A phenylalanine on a helix sits at the heart of this binding site, with side chains from all three heavy-chain loops of an antibody Fv gathered around it. It belongs to the target, an archaeal polymerase nucleotidyl transferase domain-containing protein.

Target sequence: MHTLRRVDIGKREEILEEVEEFSGDLGERFNCEVYLYGSFVRGDIHEGSDIDLIIVGNFKERFFDRIGKILDLTDLPIEPLVYTRNEFDAMKRDNLFIKSVLKGARRLV

Starting Fv: VH: QVQLVQSGAEVKKPGASVKVSCKASGYTFTKYSINWVRQAPGQGLEWMGEIIIRVGLVYYDEKFQGRVTMTRDTSISTAYMELSRLRSDDTAVYYCARMGNPLYDVEVYWGQGTTVTVSS VL: DIQMTQSPSFLSASVGDRVTITCRASQSISNNLAWYQQKPEKAPKRLIYKASTLDSGVPSRFSGSGSGTEFTLTISSLQPEDFATYYCQQYKSDLLTFGQGTKLEIK

Computed backbone of the complex, before any changes:
Amino acid sequence: MHTLRRVDIGKREEILEEVEEFSGDLGERFNCEVYLYGSFVRGDIHEGSDIDLIIVGNFKERFFDRIGKILDLTDLPIEPLVYTRNEFDAMKRDNLFIKSVLKGARRLV
Amino acid sequence: QVQLVQSGAEVKKPGASVKVSCKASGYTFTKYSINWVRQAPGQGLEWMGEIIIRVGLVYYDEKFQGRVTMTRDTSISTAYMELSRLRSDDTAVYYCARMGNPLYDVEVYWGQGTTVTVSS
Amino acid sequence: DIQMTQSPSFLSASVGDRVTITCRASQSISNNLAWYQQKPEKAPKRLIYKASTLDSGVPSRFSGSGSGTEFTLTISSLQPEDFATYYCQQYKSDLLTFGQGTKLEIK
Repeated sequence: MHTLRRVDIGKREEILEEVEEFSGDLGERFNCEVYLYGSFVRGDIHEGSDIDLIIVGNFKERFFDRIGKILDLTDLPIEPLVYTRNEFDAMKRDNLFIKSVLKGARRLV
Repeated sequence: QVQLVQSGAEVKKPGASVKVSCKASGYTFTKYSINWVRQAPGQGLEWMGEIIIRVGLVYYDEKFQGRVTMTRDTSISTAYMELSRLRSDDTAVYYCARMGNPLYDVEVYWGQGTTVTVSS
Repeated sequence: DIQMTQSPSFLSASVGDRVTITCRASQSISNNLAWYQQKPEKAPKRLIYKASTLDSGVPSRFSGSGSGTEFTLTISSLQPEDFATYYCQQYKSDLLTFGQGTKLEIK
């Protein structure tokens, strides 16, 4: 099982720098896009907050197995959603969750 | 405790449609997927598809593409499987199953099954 | 699409026997294989995932091995409650496939 750190509220900027570095590593490793959304973008975090990421690339695994693959690479308290490019492009047109999230999301890669 | 409760048995004629429901409780519905699996009398298990609850993304087995629709209503924690243009060989027990999520719980839970009988 | 072939389709054994069921994939699935047990008129129950990881509460007499295209479920000492149908299932990609099943009956 994956062991993740808890968010330290007083160190939001330091955590964001780690997330940006990790996202850059993901981009190099998987040739993927990475989006940050949720409480970390809005600044309304608390201890126990997850770092919400959308990762888009050429992934072959089952949906939740892609997530496990990403979690194996870090102990940051991320909550990744991992889409193929085709899935993401379709969902940008038709999916209310994705449309809502992207309005406030910050592209990191 | 995780529980999946399916709608009751259905008797249908060829050409009709059936919609089976699967009500989830005891966990955060939007954090998982629901899979649908059927089993014809005396036969093996047959995977039909999966819906990712949070986003509504679906994956269907090629065999059912064009006849199956999987949906959910997150406000009542319920997943649905609709199979159209029914044939007699669609007679089976239909199961829903919650598959694991590596972020949360890897355990698999099954509904009790819904018998669908298609006969003239 | 990935075909899963189980052997044998039918197995007769006595309480206390060591039994082995084999599952072969038409292409490599790495360790993305699960084993299910199903008793008559009941929903299936997963026993093993990742080819060799036992689910919670599954007796240690069950074990799984293999990777790639060849996988084995072993019951080291058969108990009365183990007479059931067993299915392998691949989950390498977003489309899943069950094997045809192995019915394990009392001799």

All structures and binding effects here are model predictions, and experiments might show something different. Numbering is sequential along each chain. Binder residues are marked heavy or light, and unmarked residues are the target's. Each design is built on the template, the best variant so far.

## Design 1: heavy S33G, light Y91I

Heavy Ser33 rests against that phenylalanine, Phe64, and light Tyr91 against Arg62. The predicted effect of heavy S33G and light Y91I on binding is about neutral, so the template stays. The glycine only grazes Phe64, and the isoleucine brushes Arg62 and Asp65, suggesting that neither original contact is essential.

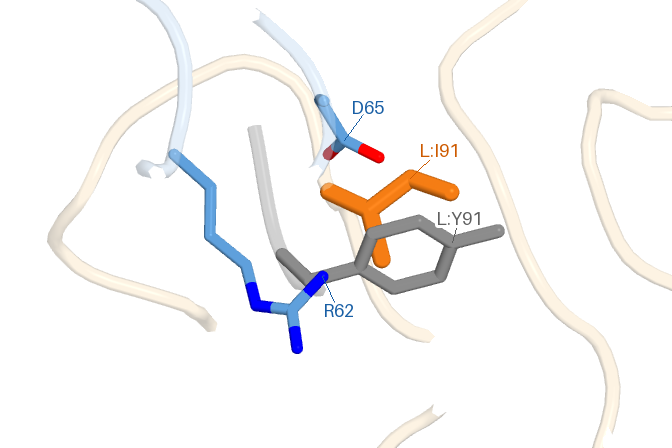
Light Y91I beside Arg62 and Asp65, with the old side chain gray, the new one orange and target residues blue. Dashes in these pictures mark polar contacts in a single prediction; the text goes by what most predictions agree on, which may be fewer bonds.

## Design 2: heavy Y59N, heavy N101V

Heavy Tyr59 hydrogen-bonds to Glu87, while heavy Asn101 lies against Phe64. Compared with the template, the binder carrying both edits shows little change in predicted affinity, and is set aside. The valine still meets Phe64, but the Glu87 bond disappears and other packing on Phe64 and Phe97 thins. That bond may be dispensable, or the greasier valine may compensate.

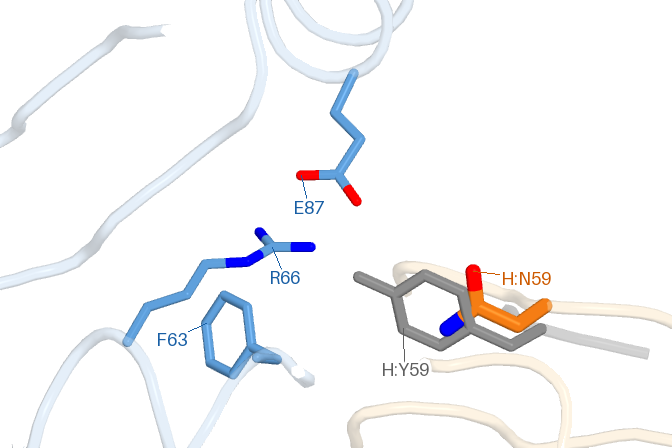
Heavy Y59N with Phe63, Arg66 and Glu87.

## Design 3: heavy S33L, light D94W

Heavy Ser33 touches Phe64, and light Asp94 sits near the similarly charged Glu87. I'd call this pair a predicted loser for binding. The leucine keeps the Phe64 contact and the tryptophan skims Lys60 and Arg62, but heavy Ile52 loses Phe64 and heavy Leu57 loses Phe63. Added bulk may displace these neighbors from the rings.

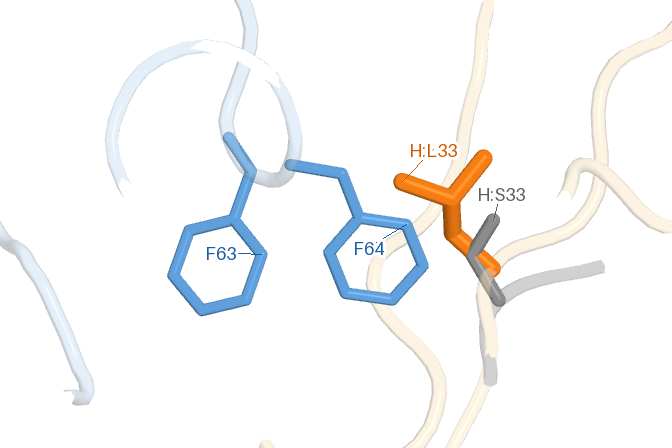
Heavy S33L beside Phe63 and Phe64.

## Design 4: heavy Y59L, heavy Y104E

Both tyrosines hydrogen-bond to glutamates, heavy Tyr59 to Glu87 and heavy Tyr104 to Glu79. Introduced into the template, the edits produce a computed loss in binding. The binder adopts a different pose, with the leucine on Phe64 and the new glutamate near Asp72. Trading hydrogen bonds for charge repulsion is a plausible cause.

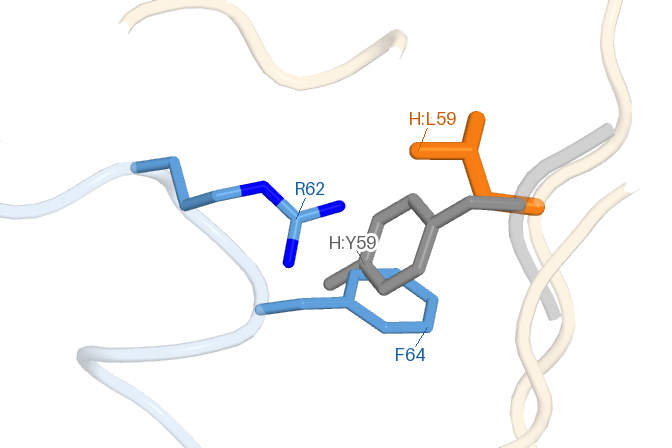
Heavy Y59L with Arg62 and Phe64, the old binder laid onto the new pose.

## Design 5: heavy R54I, heavy V55D

Heavy Arg54 leans on Phe97. Heavy Val55 nestles among Tyr83, Met91 and Phe97, with a backbone hydrogen bond to Asn95. Applied to this binder, the edits are predicted to be beneficial, and this becomes the template.

The isoleucine keeps the Phe97 contact, while the aspartate preserves the valine's contacts and adds a hydrogen bond to Tyr83. Packing also shifts elsewhere, with heavy Leu57 reaching Met91. A carboxylate suits a tyrosine hydroxyl and an aliphatic chain suits a phenyl ring, so either edit could be responsible.

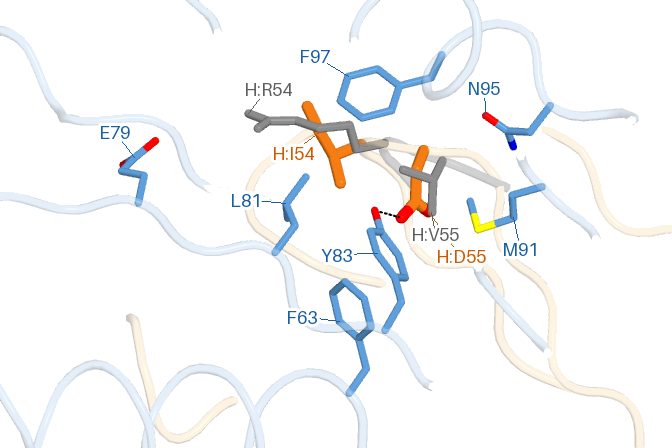
Heavy V55D and R54I amid target residues including Tyr83, Met91, Asn95 and Phe97.

## Design 6: light N31D, light L95P

Neither light Asn31 nor light Leu95 holds a lasting contact with the target. The binder is changed at both, and what follows is a predicted enhancement of binding, so both edits join the template.

The new residues stay off the target too. However, light Asp94 trades its bonds to Arg66 and the Phe63 backbone for a salt bridge with Arg62, and heavy Tyr59 settles against Phe63 and Glu87. Proline may reshape the loop next to light Asp94, though its effect cannot be separated from its partner's.

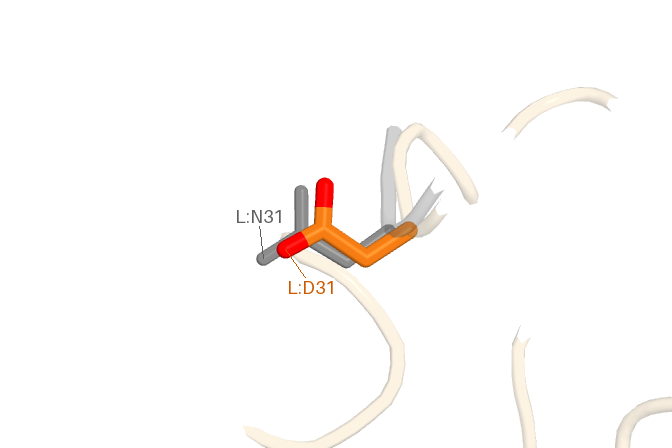
Light N31D, the old binder laid onto the new pose, with no target residue near enough to draw.

## Design 7: heavy D55P, light D94Q

Heavy Asp55 hydrogen-bonds to Tyr83, and light Asp94 pairs with Arg62. The modelled effect of replacing both is detrimental to binding. Proline retains the packing and the Asn95 backbone bond but cannot bond to the Tyr83 hydroxyl, and glutamine hardly reaches Arg62. Either missing polar interaction could explain the decline.

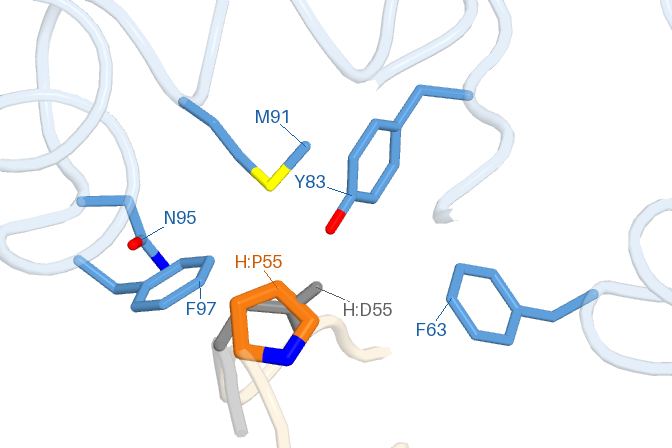
Heavy D55P with Phe63, Tyr83, Met91, Asn95 and Phe97.

## Design 8: heavy P102D, heavy V108P

Heavy Pro102 sits against Phe64, whereas heavy Val108 makes no consistent contact. Next to the template, the binder carrying these edits shows essentially unchanged predicted affinity, and neither is kept. Neither new residue engages the target, so the proline's touch on Phe64 appears expendable.

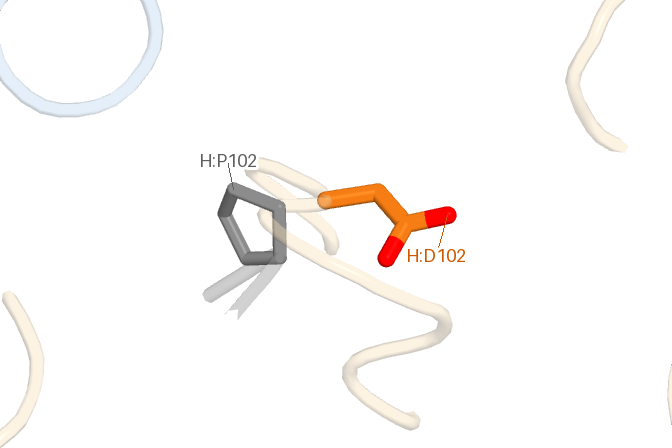
Heavy P102D, the old binder laid onto the new pose, with no target residue in drawing range.

## Design 9: heavy S33N, heavy Y104F

Heavy Ser33 contacts Phe64, and heavy Tyr104 lies along Glu79 and hydrogen-bonds to it. I'd call these edits a predicted loser by a wide margin. No reliable pose emerges, so contacts cannot explain the result. On chemistry alone, phenylalanine lacks the hydroxyl for Glu79, and asparagine might crowd Phe64.

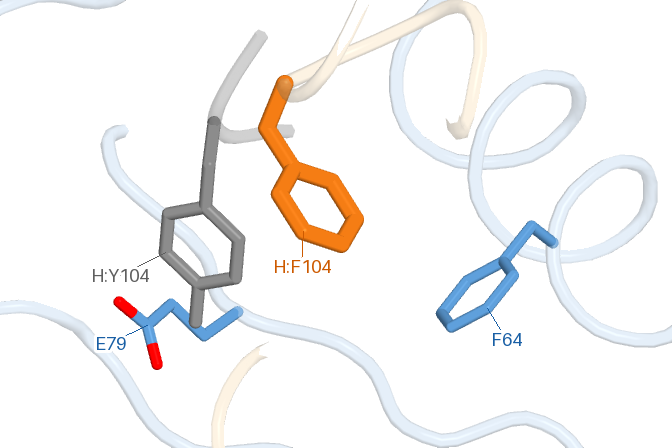
Heavy Y104F with Phe64 and Glu79, the variant laid onto the earlier design's pose.

## Design 10: heavy D55L, heavy P102D

Heavy Asp55 bonds to Tyr83 and touches Phe97, while heavy Pro102 meets Phe64. Introduced into the template, the edits produce a large loss in predicted binding. Leucine adds contacts with Phe63 and Met91 but gives up the Tyr83 bond, and heavy Ile54 comes off Phe97. Heavy Asp102 again holds no contact. Since design 8 tolerates it, the leucine is the likelier culprit.

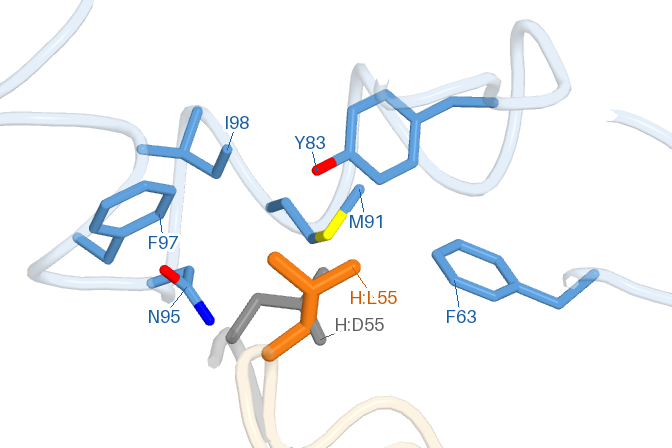
Heavy D55L with Phe63, Tyr83, Met91, Asn95, Phe97 and Ile98.

## Design 11: heavy D55W, heavy P102V

The same residues change, heavy Asp55 at Tyr83 and heavy Pro102 at Phe64. Applied to this binder, the pair is predicted to be strongly detrimental. Tryptophan spreads across Leu81, Tyr83, Met91, Phe97 and Ile98 and even hydrogen-bonds to Tyr83, while valine only skims His2, Phe64 and Gly68. These contacts don't readily explain the drop; perhaps the aspartate's small size or charge matters too.

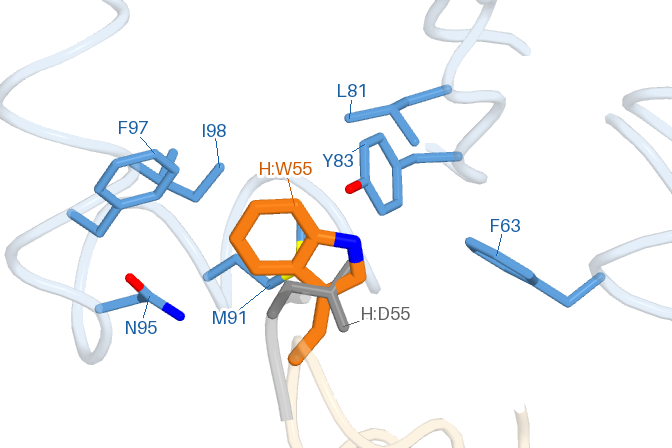
Heavy D55W amid target residues including Leu81, Tyr83, Met91, Phe97 and Ile98.

## Design 12: heavy D55L, heavy Y104F

Heavy Asp55 and heavy Tyr104 hydrogen-bond to Tyr83 and Glu79, respectively. Both become nonpolar, and what follows is a severe impairment of modelled binding. The leucine touches Phe63, Tyr83 and Met91 but bonds to neither Tyr83 nor Asn95, and the phenylalanine scarcely meets Glu79. Heavy Leu57 and heavy Tyr59 also lose packing, suggesting that the polar anchors help seat their surroundings.

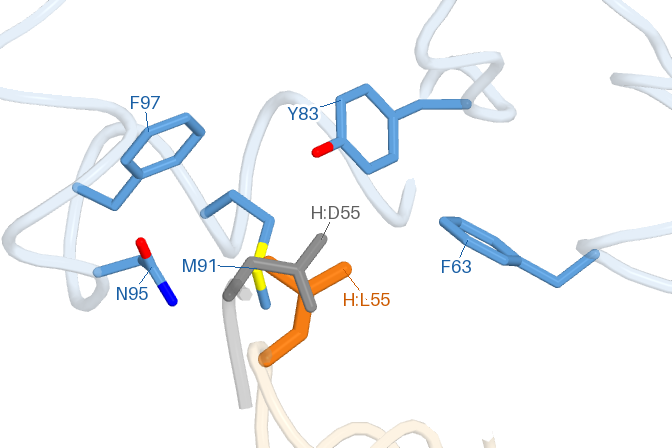
Heavy D55L with Phe63, Tyr83, Met91, Asn95 and Phe97.

## Design 13: heavy V106G, light S93E

Heavy Val106 has no stable contact, and light Ser93 just brushes Arg62. The computed effect of the edits on binding is favorable, and both enter the template. The glycine remains off the target and the glutamate still only brushes Arg62, so contacts leave the gain unexplained. Longer-range attraction to the arginine or a more flexible heavy-chain loop might contribute.

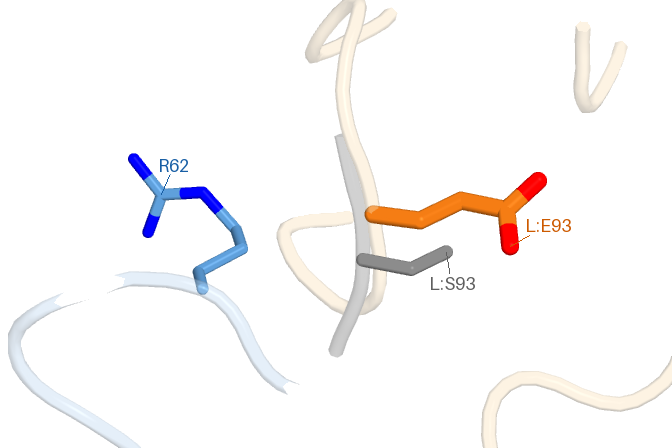
Light S93E near Arg62.

## Design 14: heavy Y32F, heavy E50D

Heavy Tyr32 grazes Phe64, and heavy Glu50 forms a salt bridge with Arg62. Compared with the template, this binder shows about the same predicted affinity, so the template stands. Both interactions survive, which suggests that the acid's charge matters more than its length.

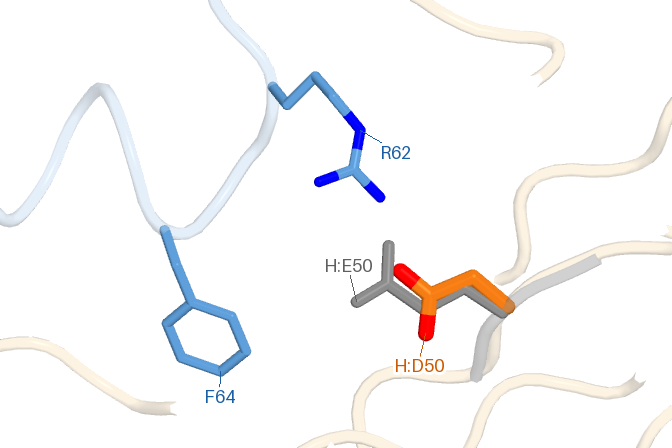
Heavy E50D with Arg62 and Phe64.

## Design 15: heavy Y104S, light D94I

Heavy Tyr104 bonds to Glu79, and light Asp94 pairs with Arg62. I'd call these edits a loser for predicted binding. The serine makes only a glancing contact with Met1, probably being too short for Glu79, and the isoleucine lies against Arg62 with no charge to offer. Either loss could account for the result.

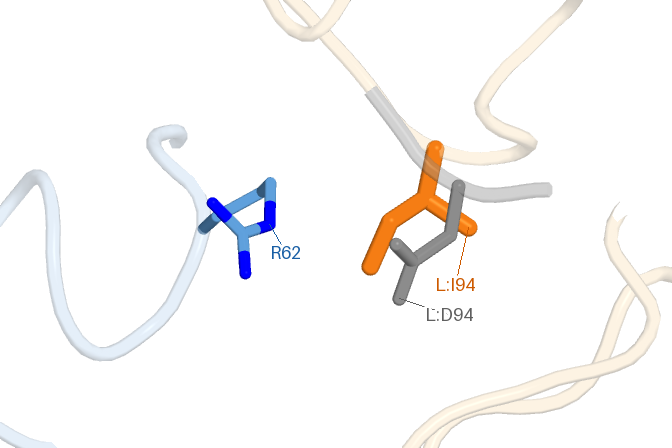
Light D94I beside Arg62.

## The resulting binder

Design 13 is the best overall, with far better predicted binding than the start. It carries heavy R54I, V55D and V106G, plus light N31D, S93E and L95P.

Final Fv: VH: QVQLVQSGAEVKKPGASVKVSCKASGYTFTKYSINWVRQAPGQGLEWMGEIIIIDGLVYYDEKFQGRVTMTRDTSISTAYMELSRLRSDDTAVYYCARMGNPLYDGEVYWGQGTTVTVSS VL: DIQMTQSPSFLSASVGDRVTITCRASQSISDNLAWYQQKPEKAPKRLIYKASTLDSGVPSRFSGSGSGTEFTLTISSLQPEDFATYYCQQYKEDPLTFGQGTKLEIK

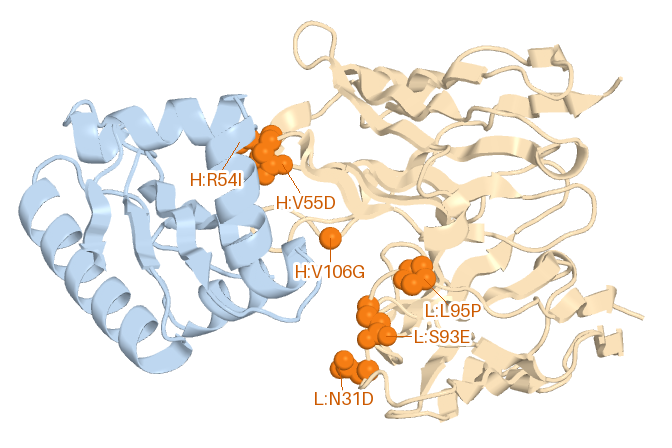
The whole final complex, target pale blue and binder pale orange, with side chains that differ from the start as orange spheres.

## What the target wants

The predictions favor a hydrophobic center held by polar anchors. Heavy Ile52, Leu57 and Tyr59 cover the target's Phe63 and Phe64 between them, and heavy Ile54 covers Leu81 and Phe97. Around these, the preferred anchors are a small acid at heavy 55 for Tyr83, a tyrosine at heavy 104 for Glu79, and acids at heavy 50 and light 94 for Arg62. In the final model, heavy Lys31 also forms a salt bridge with Glu79.

Because edits come in pairs, these individual roles are inferences. Even so, the predictions favor keeping heavy 33 small, retaining heavy Tyr104 and light Asp94, and avoiding hydrophobic replacements for heavy Asp55, even those that touch more of the target.